# Reading a nanobody interface, one round of edits at a time

The target is peptide-methionine (R)-S-oxide reductase from a eukaryote, and the binder is a nanobody.

Target sequence: MASGGSSKQRSEEEWRAILSPEQFRILRQKGTELPGTGEYNKFKADGVYNCAGCGTPLYKSDTKFDSGCGWPAFFEGLPGAINRTPDPDGRRVEITCAACGGHLGHVFKGEGFKTPTDERHCVNSVSIKFTPAS

Starting nanobody, numbered sequentially along the chain: QVQLQESGGGLVQAGGSLRLSCAASGTTIRGDMMGWYRQAPGKQREWVAGISYDDRTSYADFVKGRFTISRDNAKNTVFLQMNSLKPEDTAVYYCNRLAGLGPEGGDPWGKGTQVTVSS

Computed backbone of the complex, before any changes:
């Protein structure tokens, strides 16, 4: 049975069993990694960035750009992969994996980067895992 | 309402030093990640240094051992010690805390403090 009802949602206990403590803190508890330390902050390679929690593809490498913010930045997610939710204070818009709800970071608009979308998905490296093109 | 006030900037000759301060009000910084950013004329704001709630630190490559971030939770203040300054370090420097819900700070940016390094 591989269809439909299979949820990428899990209980908190199930997530703690499969995620590292840092992955849990960021993906499930909406934590933030220290800027400049993330594996993918300056990483460049052809491939796909997947949700580190559930494996769902989130970003193609050709949407990654250097924003200077201290975290990986993408100007566009894969279709249907990213949910957006305004923060309770209304100042920022959270982005999450649409399949499992894992916290990715925040999206910003209108900052004047030379990108096709004028958006910056500012994403914790711990929230994503790279798969090379081959 | 959270307010962050940067100070300590000024004019300095290349090779000199400055110590920037960031005083927070309307919140405590204990338990927060804090960062320093800079913006040169005509450029995008860029991250310079960060400090976690447990005092782990990180730095942009272009500062390469010249800058040190620190904080004093009792004074509710973050510092940036800037040594061996270069003309390319000329910028307005800003601090921000990384409040709760993402990889970048959620607070309004302050006015910053101007650092000008003459050649």
């Amino acid at each position: 049975m591989a269809s439909g009802g299979s949820s990428k949602q899990r209980s908190e206990e199930e997530w703690r069993a499969i995620l590292s403590p840092e992955q849990f803190r960021i993906l499930r508890q909406k934590g933030t990694e220290l800027p400049g330390t993330g594996e993918y902050n300056k990483f460049k390679a052809d491939g796909v960035y997947n949700c580190a929690g559930c494996g769902t593809p989130l970003y193609k490498s050709d949407t990654k750009f250097d924003s200077g913010c201290g975290w990986p930045a993408f100007f566009e997610g894969l279709p249907g992969a990213i949910n957006r939710t305004p923060d309770p204070d209304g100042r920022r818009v959270e982005i999450t994996c649409a399949a499992c709800g894992g916290h990715l970071g925040h999206v910003f608009k209108g900052e004047g980067f030379k990108t096709p979308t004028d958006e910056r998905h500012c994403v914790n490296s711990v929230s994503i895992k790279f798969t090379p093109a081959s | 309402q959270v307010q962050l006030q940067e100070s300590g900037g000024g004019l300095v000759q290349a090779g000199g030093s400055l110590r920037l301060s960031c005083a927070a009000s309307g919140t405590t910084i204990r338990g927060d990640m804090m960062g320093w950013y800079r913006q040169a004329p005509g450029k995008q704001r860029e991250w310079v240094a960060g400090i976690s709630y447990d005092d782990r630190t990180s730095y942009a490559d272009f500062v390469k051992g010249r800058f040190t971030i620190s904080r004093d939770n009792a004074k509710n203040t973050v510092f940036l010690q800037m040594n061996s300054l270069k003309p390319e370090d000329t910028a307005v420097y800003y601090c921000n805390r990384l409040a709760g819900l993402g990889p970048e700070g959620g607070d309004p940016w302050g006015k910053g403090t101007q650092v000008t390094v003459s050649s």

Nothing here is measured: the structures are computed, and each change in binding reflects how a structure prediction model rates that variant's interface.

## Round 1: Tyr53→Leu, Leu98→Ile, Gly106→Glu

What happens when the starting design takes one edit in CDR2, Tyr53→Leu, and two in CDR3, Leu98→Ile and Gly106→Glu?

Prediction: binding is strongly reduced, and the starting design remains the running best. Before the edits, the binder's Leu98 rests against target Pro35 and Trp71, the backbone of Gly106 hydrogen-bonds to target Arg91, and Tyr53 only grazes Arg25. Afterward the model cannot place the binder reliably, so there are no new contacts to compare. Perhaps Gly106 has little room for a larger side chain, but the three edits cannot be separated.

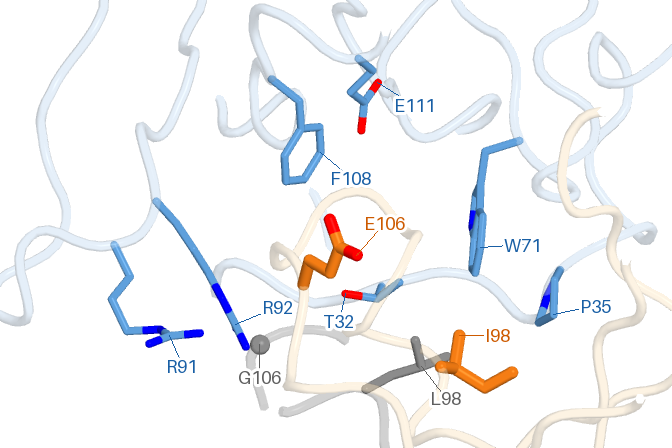
Close-up of Leu98→Ile and Gly106→Glu, with the old side chains gray, the new ones orange and target residues including Pro35, Trp71, Arg91 and Arg92 blue. Throughout, dashed lines are the polar contacts of just the one model drawn; only those that persist from model to model count as bonds in the text.

## Round 2: Ser58→Arg, Ala99→Ser

Can CDR2 accept a long, charged side chain through Ser58→Arg, while CDR3 takes the small edit Ala99→Ser?

Prediction: a strong reduction in binding, so neither edit is kept. In the running best, Ser58 touches target Leu34 and its side chain hydrogen-bonds to the backbone of Pro35. The backbone of Ala99 bonds to Arg92. With both edits in place, no trustworthy docking emerges. A plausible inference is that arginine is too large and too charged to replace a small serine beside Leu34, though Ala99→Ser may also contribute.

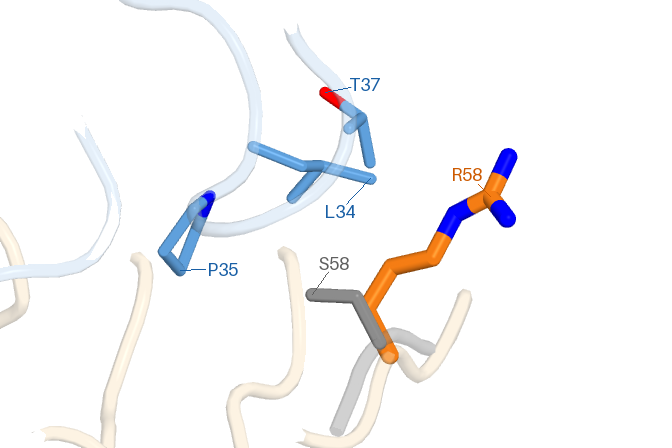
Close-up of Ser58→Arg near target residues Leu34, Pro35 and Thr37.

## Round 3: Leu101→Phe, Glu104→Leu, Asp107→Glu

What if CDR3 gains an aromatic ring with Leu101→Phe, gives up a charge with Glu104→Leu, and keeps its acid in a longer form with Asp107→Glu?

Prediction: binding is essentially unchanged, and the running best stays in place. Leu101 begins with only light contact to target Arg92 and His106. Phe101 reaches a broad patch that includes Thr32, Trp71, Phe108 and Cys122. Glu104 starts with a salt bridge to Arg120, close to the like-charged Glu111, and Leu104 keeps only a light touch on Phe108. Residue 107 stays lightly against Arg91 throughout. The new aromatic contact may offset the lost salt bridge.

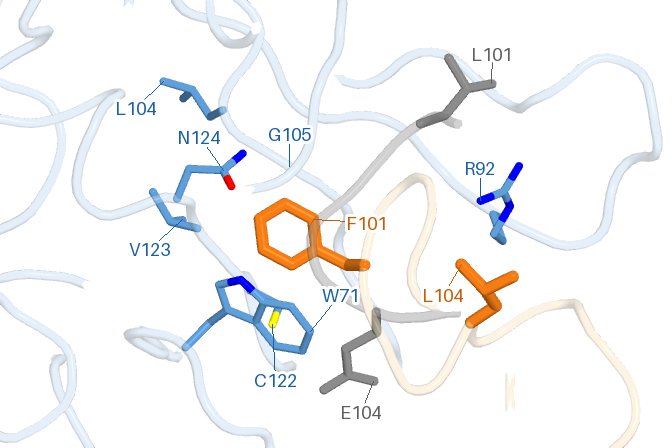
Close-up of Leu101→Phe and Glu104→Leu, with the old binder laid onto the new pose and target residues including Trp71, Arg92 and Cys122 drawn.

## Round 4: Gly50→Tyr, Gly105→Asp

Two glycines are filled in here: Gly50→Tyr in CDR2 and Gly105→Asp in CDR3. Does the interface have space for them?

Prediction: binding is reduced, and both glycines stay. Gly50 lies lightly against target Leu34 and Pro35, and Gly105 brushes Arg92. The edited binder has no dependable predicted position, so the new side chains cannot be assigned contacts. Bulk is a reasonable suspect, since tyrosine is far larger than glycine, but the round does not isolate it.

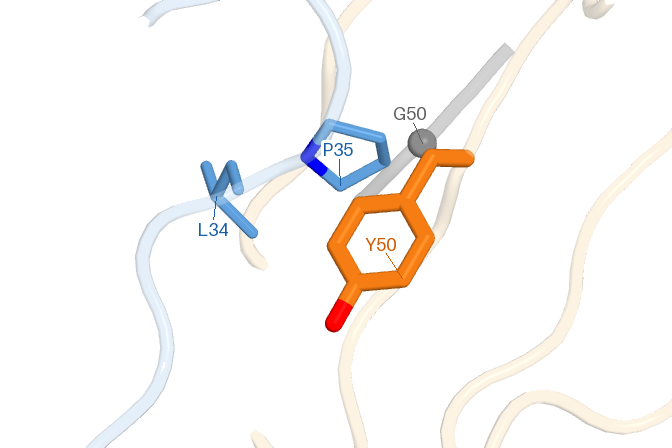
Close-up of Gly50→Tyr near target residues Leu34 and Pro35.

## Round 5: Ile51→Thr, Gly102→Pro

Does it matter if CDR2 becomes more polar through Ile51→Thr while CDR3 takes on a proline through Gly102→Pro?

Prediction: no real change in binding, and the running best is still the starting design. Residue 51 has the same slight contact with target Leu34 before and after. Gly102 has no lasting contact at first, while Pro102 lightly meets Trp71, Phe108 and Arg120. Contacts this light fit a neutral result.

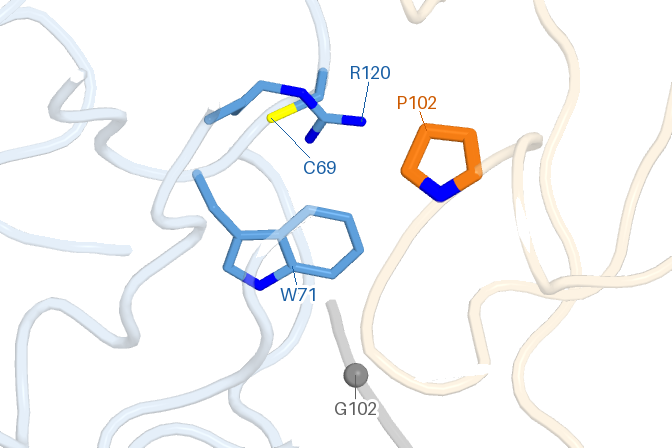
Close-up of Gly102→Pro, with the old binder laid onto the new pose and target residues Cys69, Trp71 and Arg120 drawn.

## Round 6: Ser52→Gly, Tyr53→Phe, Leu98→Phe

Now CDR2 receives Ser52→Gly and Tyr53→Phe, and CDR3 receives Leu98→Phe. Do two phenylalanines suit this surface?

Prediction: binding is improved, and all three edits carry forward in a new running best. Phe53 lies more fully against target Arg25 than Tyr53 did. Phe98 keeps the contacts with Pro35 and Trp71, while residue 52 still only touches Leu34. One contact disappears: the Gly106 backbone's hydrogen bond to Arg91. Greater contact at Arg25 may help, but the edits arrive together and none can claim the gain.

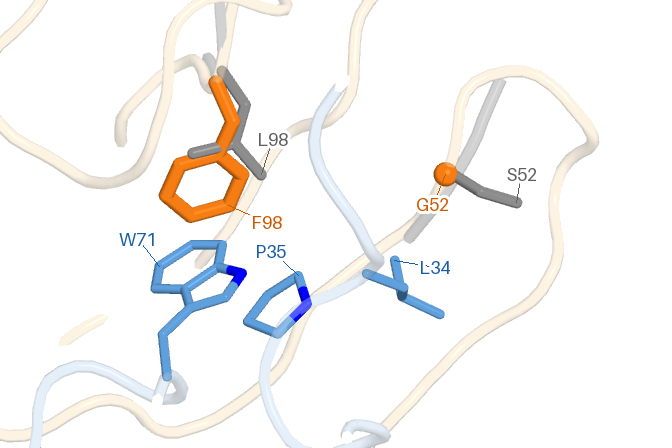
Close-up of Leu98→Phe and Ser52→Gly near target residues Leu34, Pro35 and Trp71.

## Round 7: Ser58→His, Phe98→Met

Ser58 is tested again, this time with Ser58→His, alongside Phe98→Met in CDR3. Is a ring at 58 easier to accept than arginine?

Prediction: binding is strongly reduced, so Ser58 and Phe98 remain. Ser58 still touches target Leu34 and hydrogen-bonds through its side chain to the Pro35 backbone, while Phe98 covers Pro35 and Trp71. The edited complex has no reliable arrangement. Histidine, like arginine, is much larger than serine, so size may again be the problem, though Phe98→Met could share the blame.

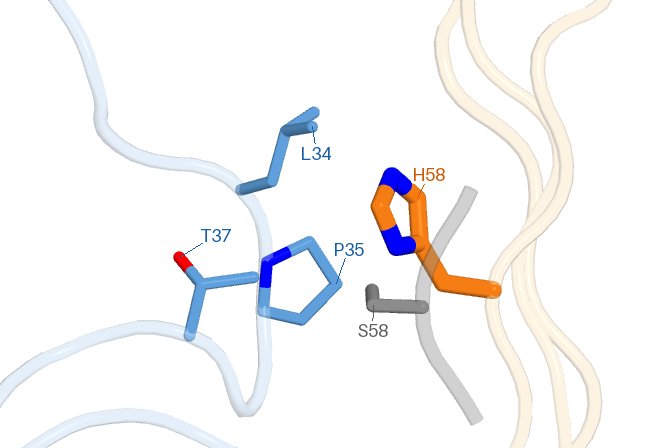
Close-up of Ser58→His near target residues Leu34, Pro35 and Thr37.

## Round 8: Ala99→Pro, Leu101→Gly

What does CDR3 do when it gains a proline at Ala99→Pro and loses a side chain at Leu101→Gly?

Prediction: improved binding, with both edits joining the running best. Ala99 has no steady contact in this background, and Pro99 lightly touches target Arg92. The backbone of residue 101 keeps its hydrogen bond to His106 and adds bonds to His103 and the Lys30 backbone. Elsewhere, the side chains of binder Tyr37 and Gln44 bond to the backbones of Cys69 and Ser67. The added hydrogen bonds are consistent with the gain.

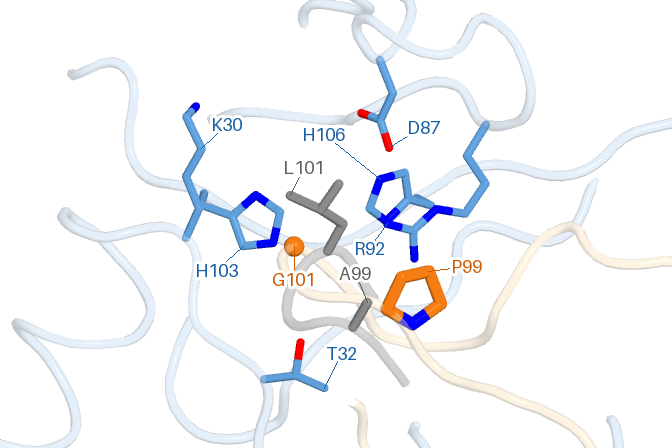
Close-up of Leu101→Gly and Ala99→Pro near target residues including Lys30, Arg92, His103 and His106.

## Round 9: Phe98→Leu, Pro99→Asn

Should CDR3 return to its original leucine with Phe98→Leu, and try a polar residue with Pro99→Asn?

Prediction: binding is improved again, and the running best now carries Leu98 and Asn99. Phe98 rests on target Trp71 alone in this background, whereas Leu98 meets both Pro35 and Trp71. Asn99 gains a hydrogen bond from its backbone to Arg92. Binder Gln44 exchanges its bond at Ser67 for bonds to the backbones of Glu111 and Gly112, plus contact with Phe113, while Tyr37 loses its contact with Cys69. The nonpolar contact at 98 may help, but its share is unknown.

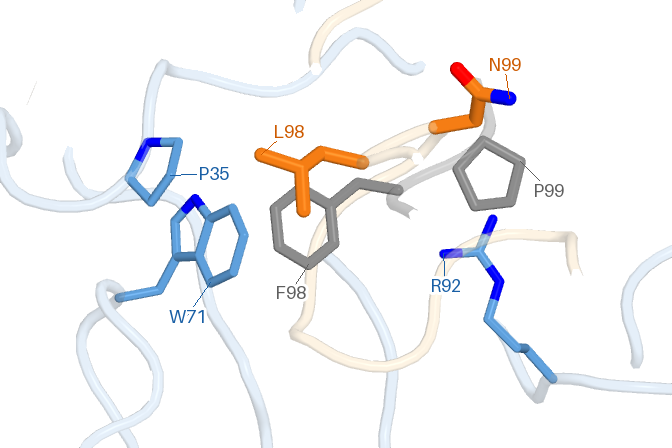
Close-up of Phe98→Leu and Pro99→Asn near target residues Pro35, Trp71 and Arg92.

## Round 10: Phe53→Tyr, Arg97→Ile, Asn99→Pro

Two positions go back to earlier residues, Phe53→Tyr in CDR2 and Asn99→Pro in CDR3, while Arg97→Ile removes a charge from CDR3. Is anything gained?

Prediction: binding is improved, and all three edits are carried forward. Tyr53 now hydrogen-bonds to target Arg25, where Phe53 could only lie against it. Arg97 had no steady contact, but the backbone of Ile97 bonds to Arg92. Pro99 keeps its own backbone bond to Arg92 and also covers Trp71, His106 and Phe108. The binder shifts, and Gln44 moves its bonds to the backbones of Asp66 and Ser67. Proline's nonpolar surface plausibly suits Trp71 and Phe108, though this round cannot single it out.

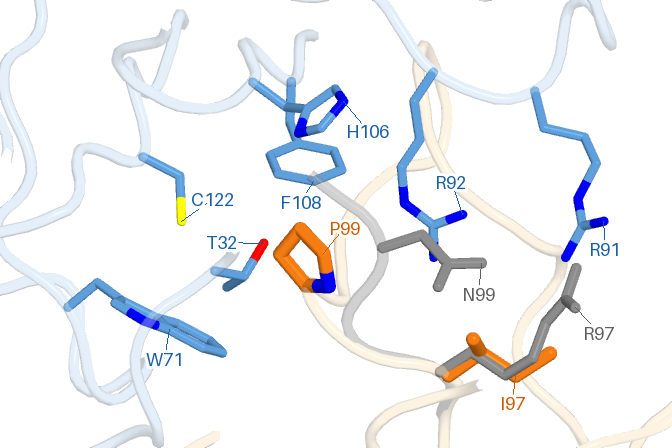
Close-up of Asn99→Pro and Arg97→Ile, with the old binder laid onto the new pose and target residues including Trp71, Arg92, His106 and Phe108 drawn.

## Round 11: Leu98→Ile, Gly101→Asp

Could an acid in CDR3, Gly101→Asp, exploit the target's arginines while Leu98→Ile makes a subtle change of shape?

Prediction: binding is strongly reduced, and the running best stands. Ile98 keeps the contacts with target Pro35 and Trp71. Asp101 does form a salt bridge with Arg92, but it also sits near the like-charged Asp87. As the binder shifts, Gln44 loses its bonds to Asp66 and Ser67, and Tyr53 loses its bond to Arg25. Repulsion from Asp87 may contribute, and one new salt bridge clearly does not rescue the prediction.

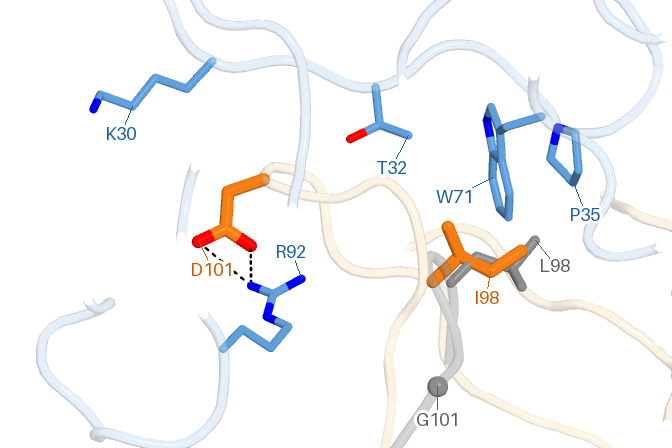
Close-up of Gly101→Asp and Leu98→Ile, with the old binder laid onto the new pose and target residues including Thr32, Pro35, Trp71 and Arg92 drawn.

## Round 12: Arg56→Met, Asp107→Met

Arg56 in CDR2 lies near a like-charged target residue, Arg25. Does Arg56→Met help, when paired with Asp107→Met in CDR3?

Prediction: reduced binding, so Arg56 and Asp107 stay. Met56 moves away from the like charge and lightly touches target Leu34. Asp107 gives up salt bridges with Arg91 and Arg92, and Met107 merely rests against Arg91. Binder Asp32 picks up a salt bridge to Arg91, yet the backbone bonds from Ile97 and Pro99 to Arg92 vanish. Losing an acid that faces two arginines is a likely cost, though both edits change together.

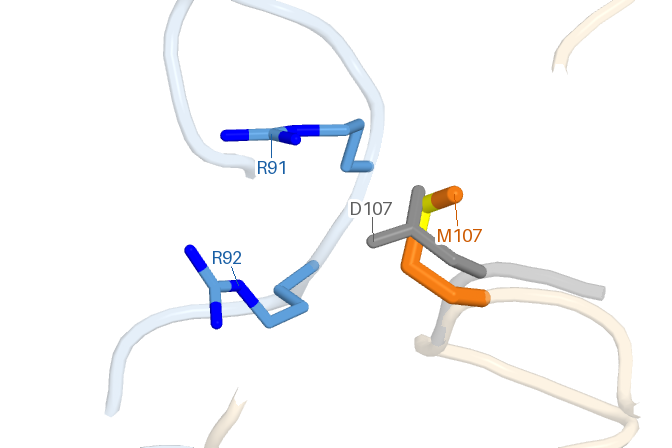
Close-up of Asp107→Met near target residues Arg91 and Arg92.

## Round 13: Pro99→Glu, Glu104→Arg

Here two CDR3 edits alter charge: Pro99→Glu adds an acid and Glu104→Arg reverses one. Does Glu99 profit from having Arg92 nearby?

Prediction: binding is strongly reduced, and neither edit is kept. Glu99 retains the backbone hydrogen bond to target Arg92 but loses Pro99's contacts with Trp71, His106 and Phe108. Arg104 gives up a backbone-to-backbone bond with Lys109 and rests on Phe108 instead. A charged side chain is probably a poor substitute for proline beside Trp71 and Phe108, although Glu104→Arg may also do harm.

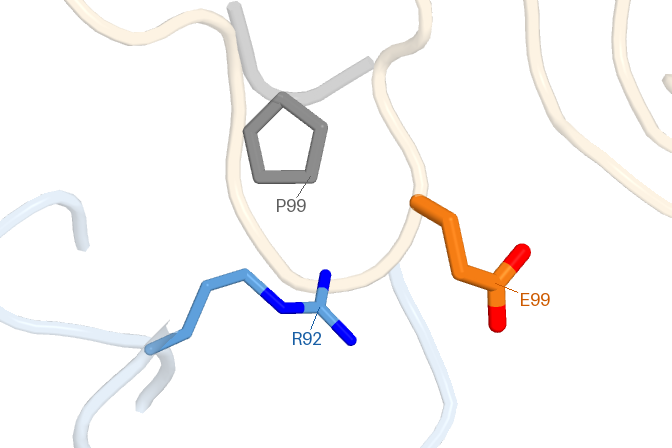
Close-up of Pro99→Glu, with the old binder laid onto the new pose and target residue Arg92 drawn.

## Round 14: Tyr53→Asp, Pro99→Arg, Gly105→Ser

What if position 99 takes the opposite charge, Pro99→Arg, with Gly105→Ser nearby in CDR3 and Tyr53→Asp in CDR2?

Prediction: once more, binding is strongly reduced, and the running best is untouched. Arg99 keeps only the backbone bond to target Arg92, and the contacts with Trp71, His106 and Phe108 are gone. Asp53 has no steady partner where Tyr53 bonded to Arg25. Ser105 settles against Glu111, and the whole binder shifts. The loss of nonpolar contact at 99 resembles the previous round, but three edits share this result.

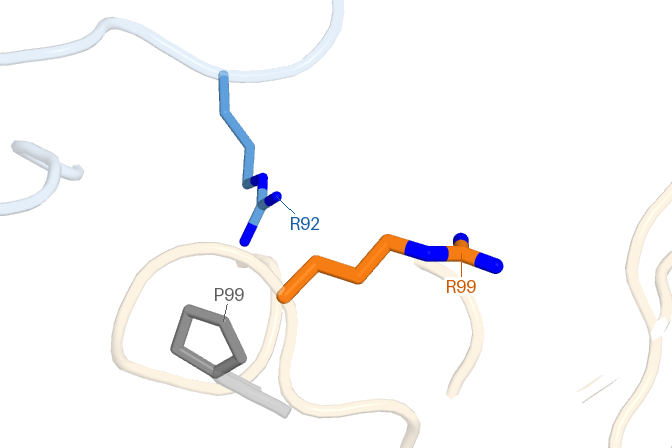
Close-up of Pro99→Arg, with the old binder laid onto the new pose and target residue Arg92 drawn.

## Round 15: Thr27→Asp, Tyr53→Leu, Ile97→Val

How much depends on modest changes such as Ile97→Val in CDR3 and Tyr53→Leu in CDR2, made together with Thr27→Asp in CDR1?

Prediction: binding is strongly reduced, leaving the running best as before. Leu53 cannot replace Tyr53's side-chain hydrogen bond to target Arg25. Val97 loses the backbone bond to Arg92, and Asp27 loses a light touch on Arg91. The missing hydrogen bonds fit the decline, but their separate weights remain unknown.

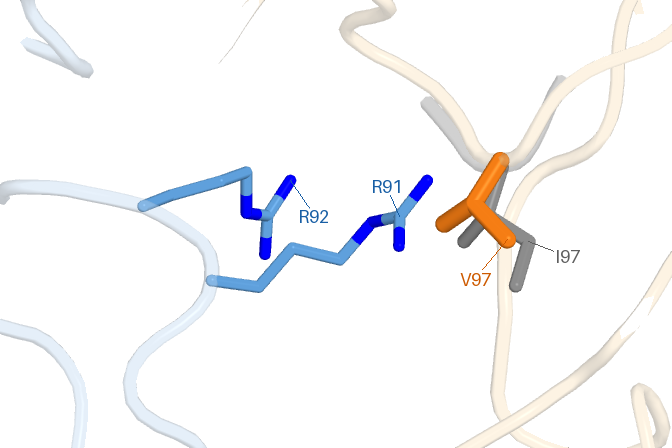
Close-up of Ile97→Val near target residues Arg91 and Arg92.

## Round 16: Arg56→Ile, Gly102→His

Arg56 is replaced by another nonpolar residue, Arg56→Ile, while CDR3 takes Gly102→His. Does His102 add useful contact?

Prediction: binding is strongly reduced, and both edits are set aside. His102 keeps the backbone hydrogen bond to target Glu111 and adds contact with it. Ile56 leaves the neighborhood of Arg25 and lightly touches Leu34. Against this, Pro99 loses contact with Arg92, Pro103 with Gly110, and Glu104 its backbone bond with Lys109. These losses point the right way but do not fully explain so large a drop.

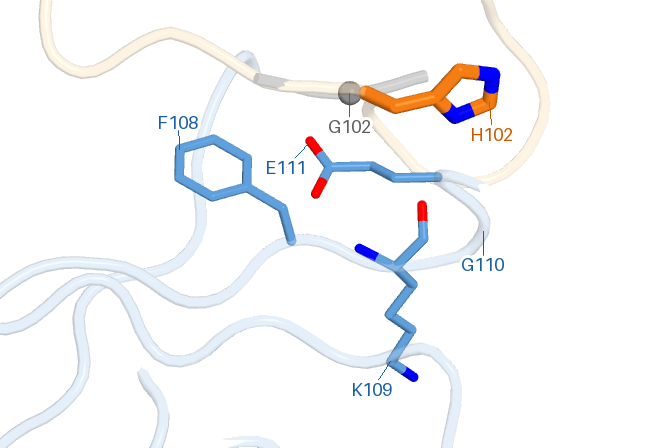
Close-up of Gly102→His near target residues Phe108, Lys109, Gly110 and Glu111.

## The overall best design

The overall best is the running best formed in round 10. It differs from the start by Ser52→Gly, Arg97→Ile, Ala99→Pro and Leu101→Gly, and its predicted binding is greatly improved over the start.

Final nanobody: QVQLQESGGGLVQAGGSLRLSCAASGTTIRGDMMGWYRQAPGKQREWVAGIGYDDRTSYADFVKGRFTISRDNAKNTVFLQMNSLKPEDTAVYYCNILPGGGPEGGDPWGKGTQVTVSS

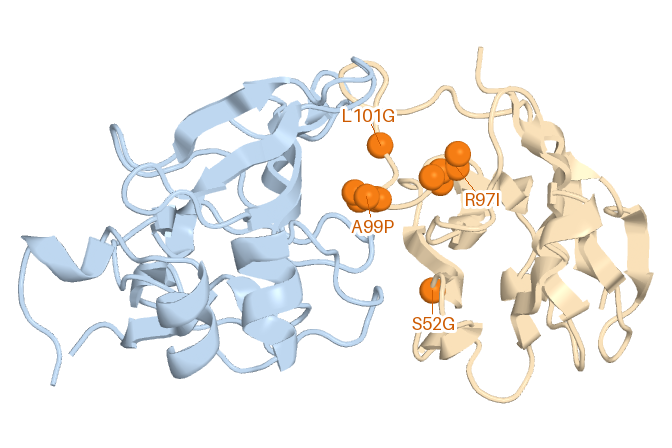
The whole final complex, with the target pale blue, the binder pale orange and the side chains that differ from the start shown as orange spheres.

## What this target wants from a binder

The predictions favor a nonpolar CDR3 center. Leu98 covers target Pro35 and Trp71, and Pro99 adds Trp71, His106 and Phe108. Phenylalanine at 98 and asparagine at 99 also appear in improved designs, so neither position has only one answer. Charged residues at 99 appear only in strongly reduced designs. Ile97 accompanies a gain, and its backbone bonds to Arg92.

Around that center, polar groups need matching partners. Tyr53 can hydrogen-bond to Arg25, and Asp107 suits Arg91 and Arg92. Ser58 is best kept small and polar beside Leu34 and Pro35, since both larger replacements coincide with strong losses. In the framework, Trp47 covers Pro35, Gly36, Cys69 and Gly70, while Gln44 bonds to the backbones of Asp66 and Ser67.

Caution is favored at Gly50, Gly101, Gly105 and Gly106, where added side chains mostly accompany losses; Phe101, in an unchanged design, is the exception. Gly102 tolerates proline early on, but histidine coincides with a strong loss later. Arg56 looks awkward near Arg25, yet neither nonpolar replacement comes with a gain. Most of these edits are tested in company, so they are leads to test one at a time.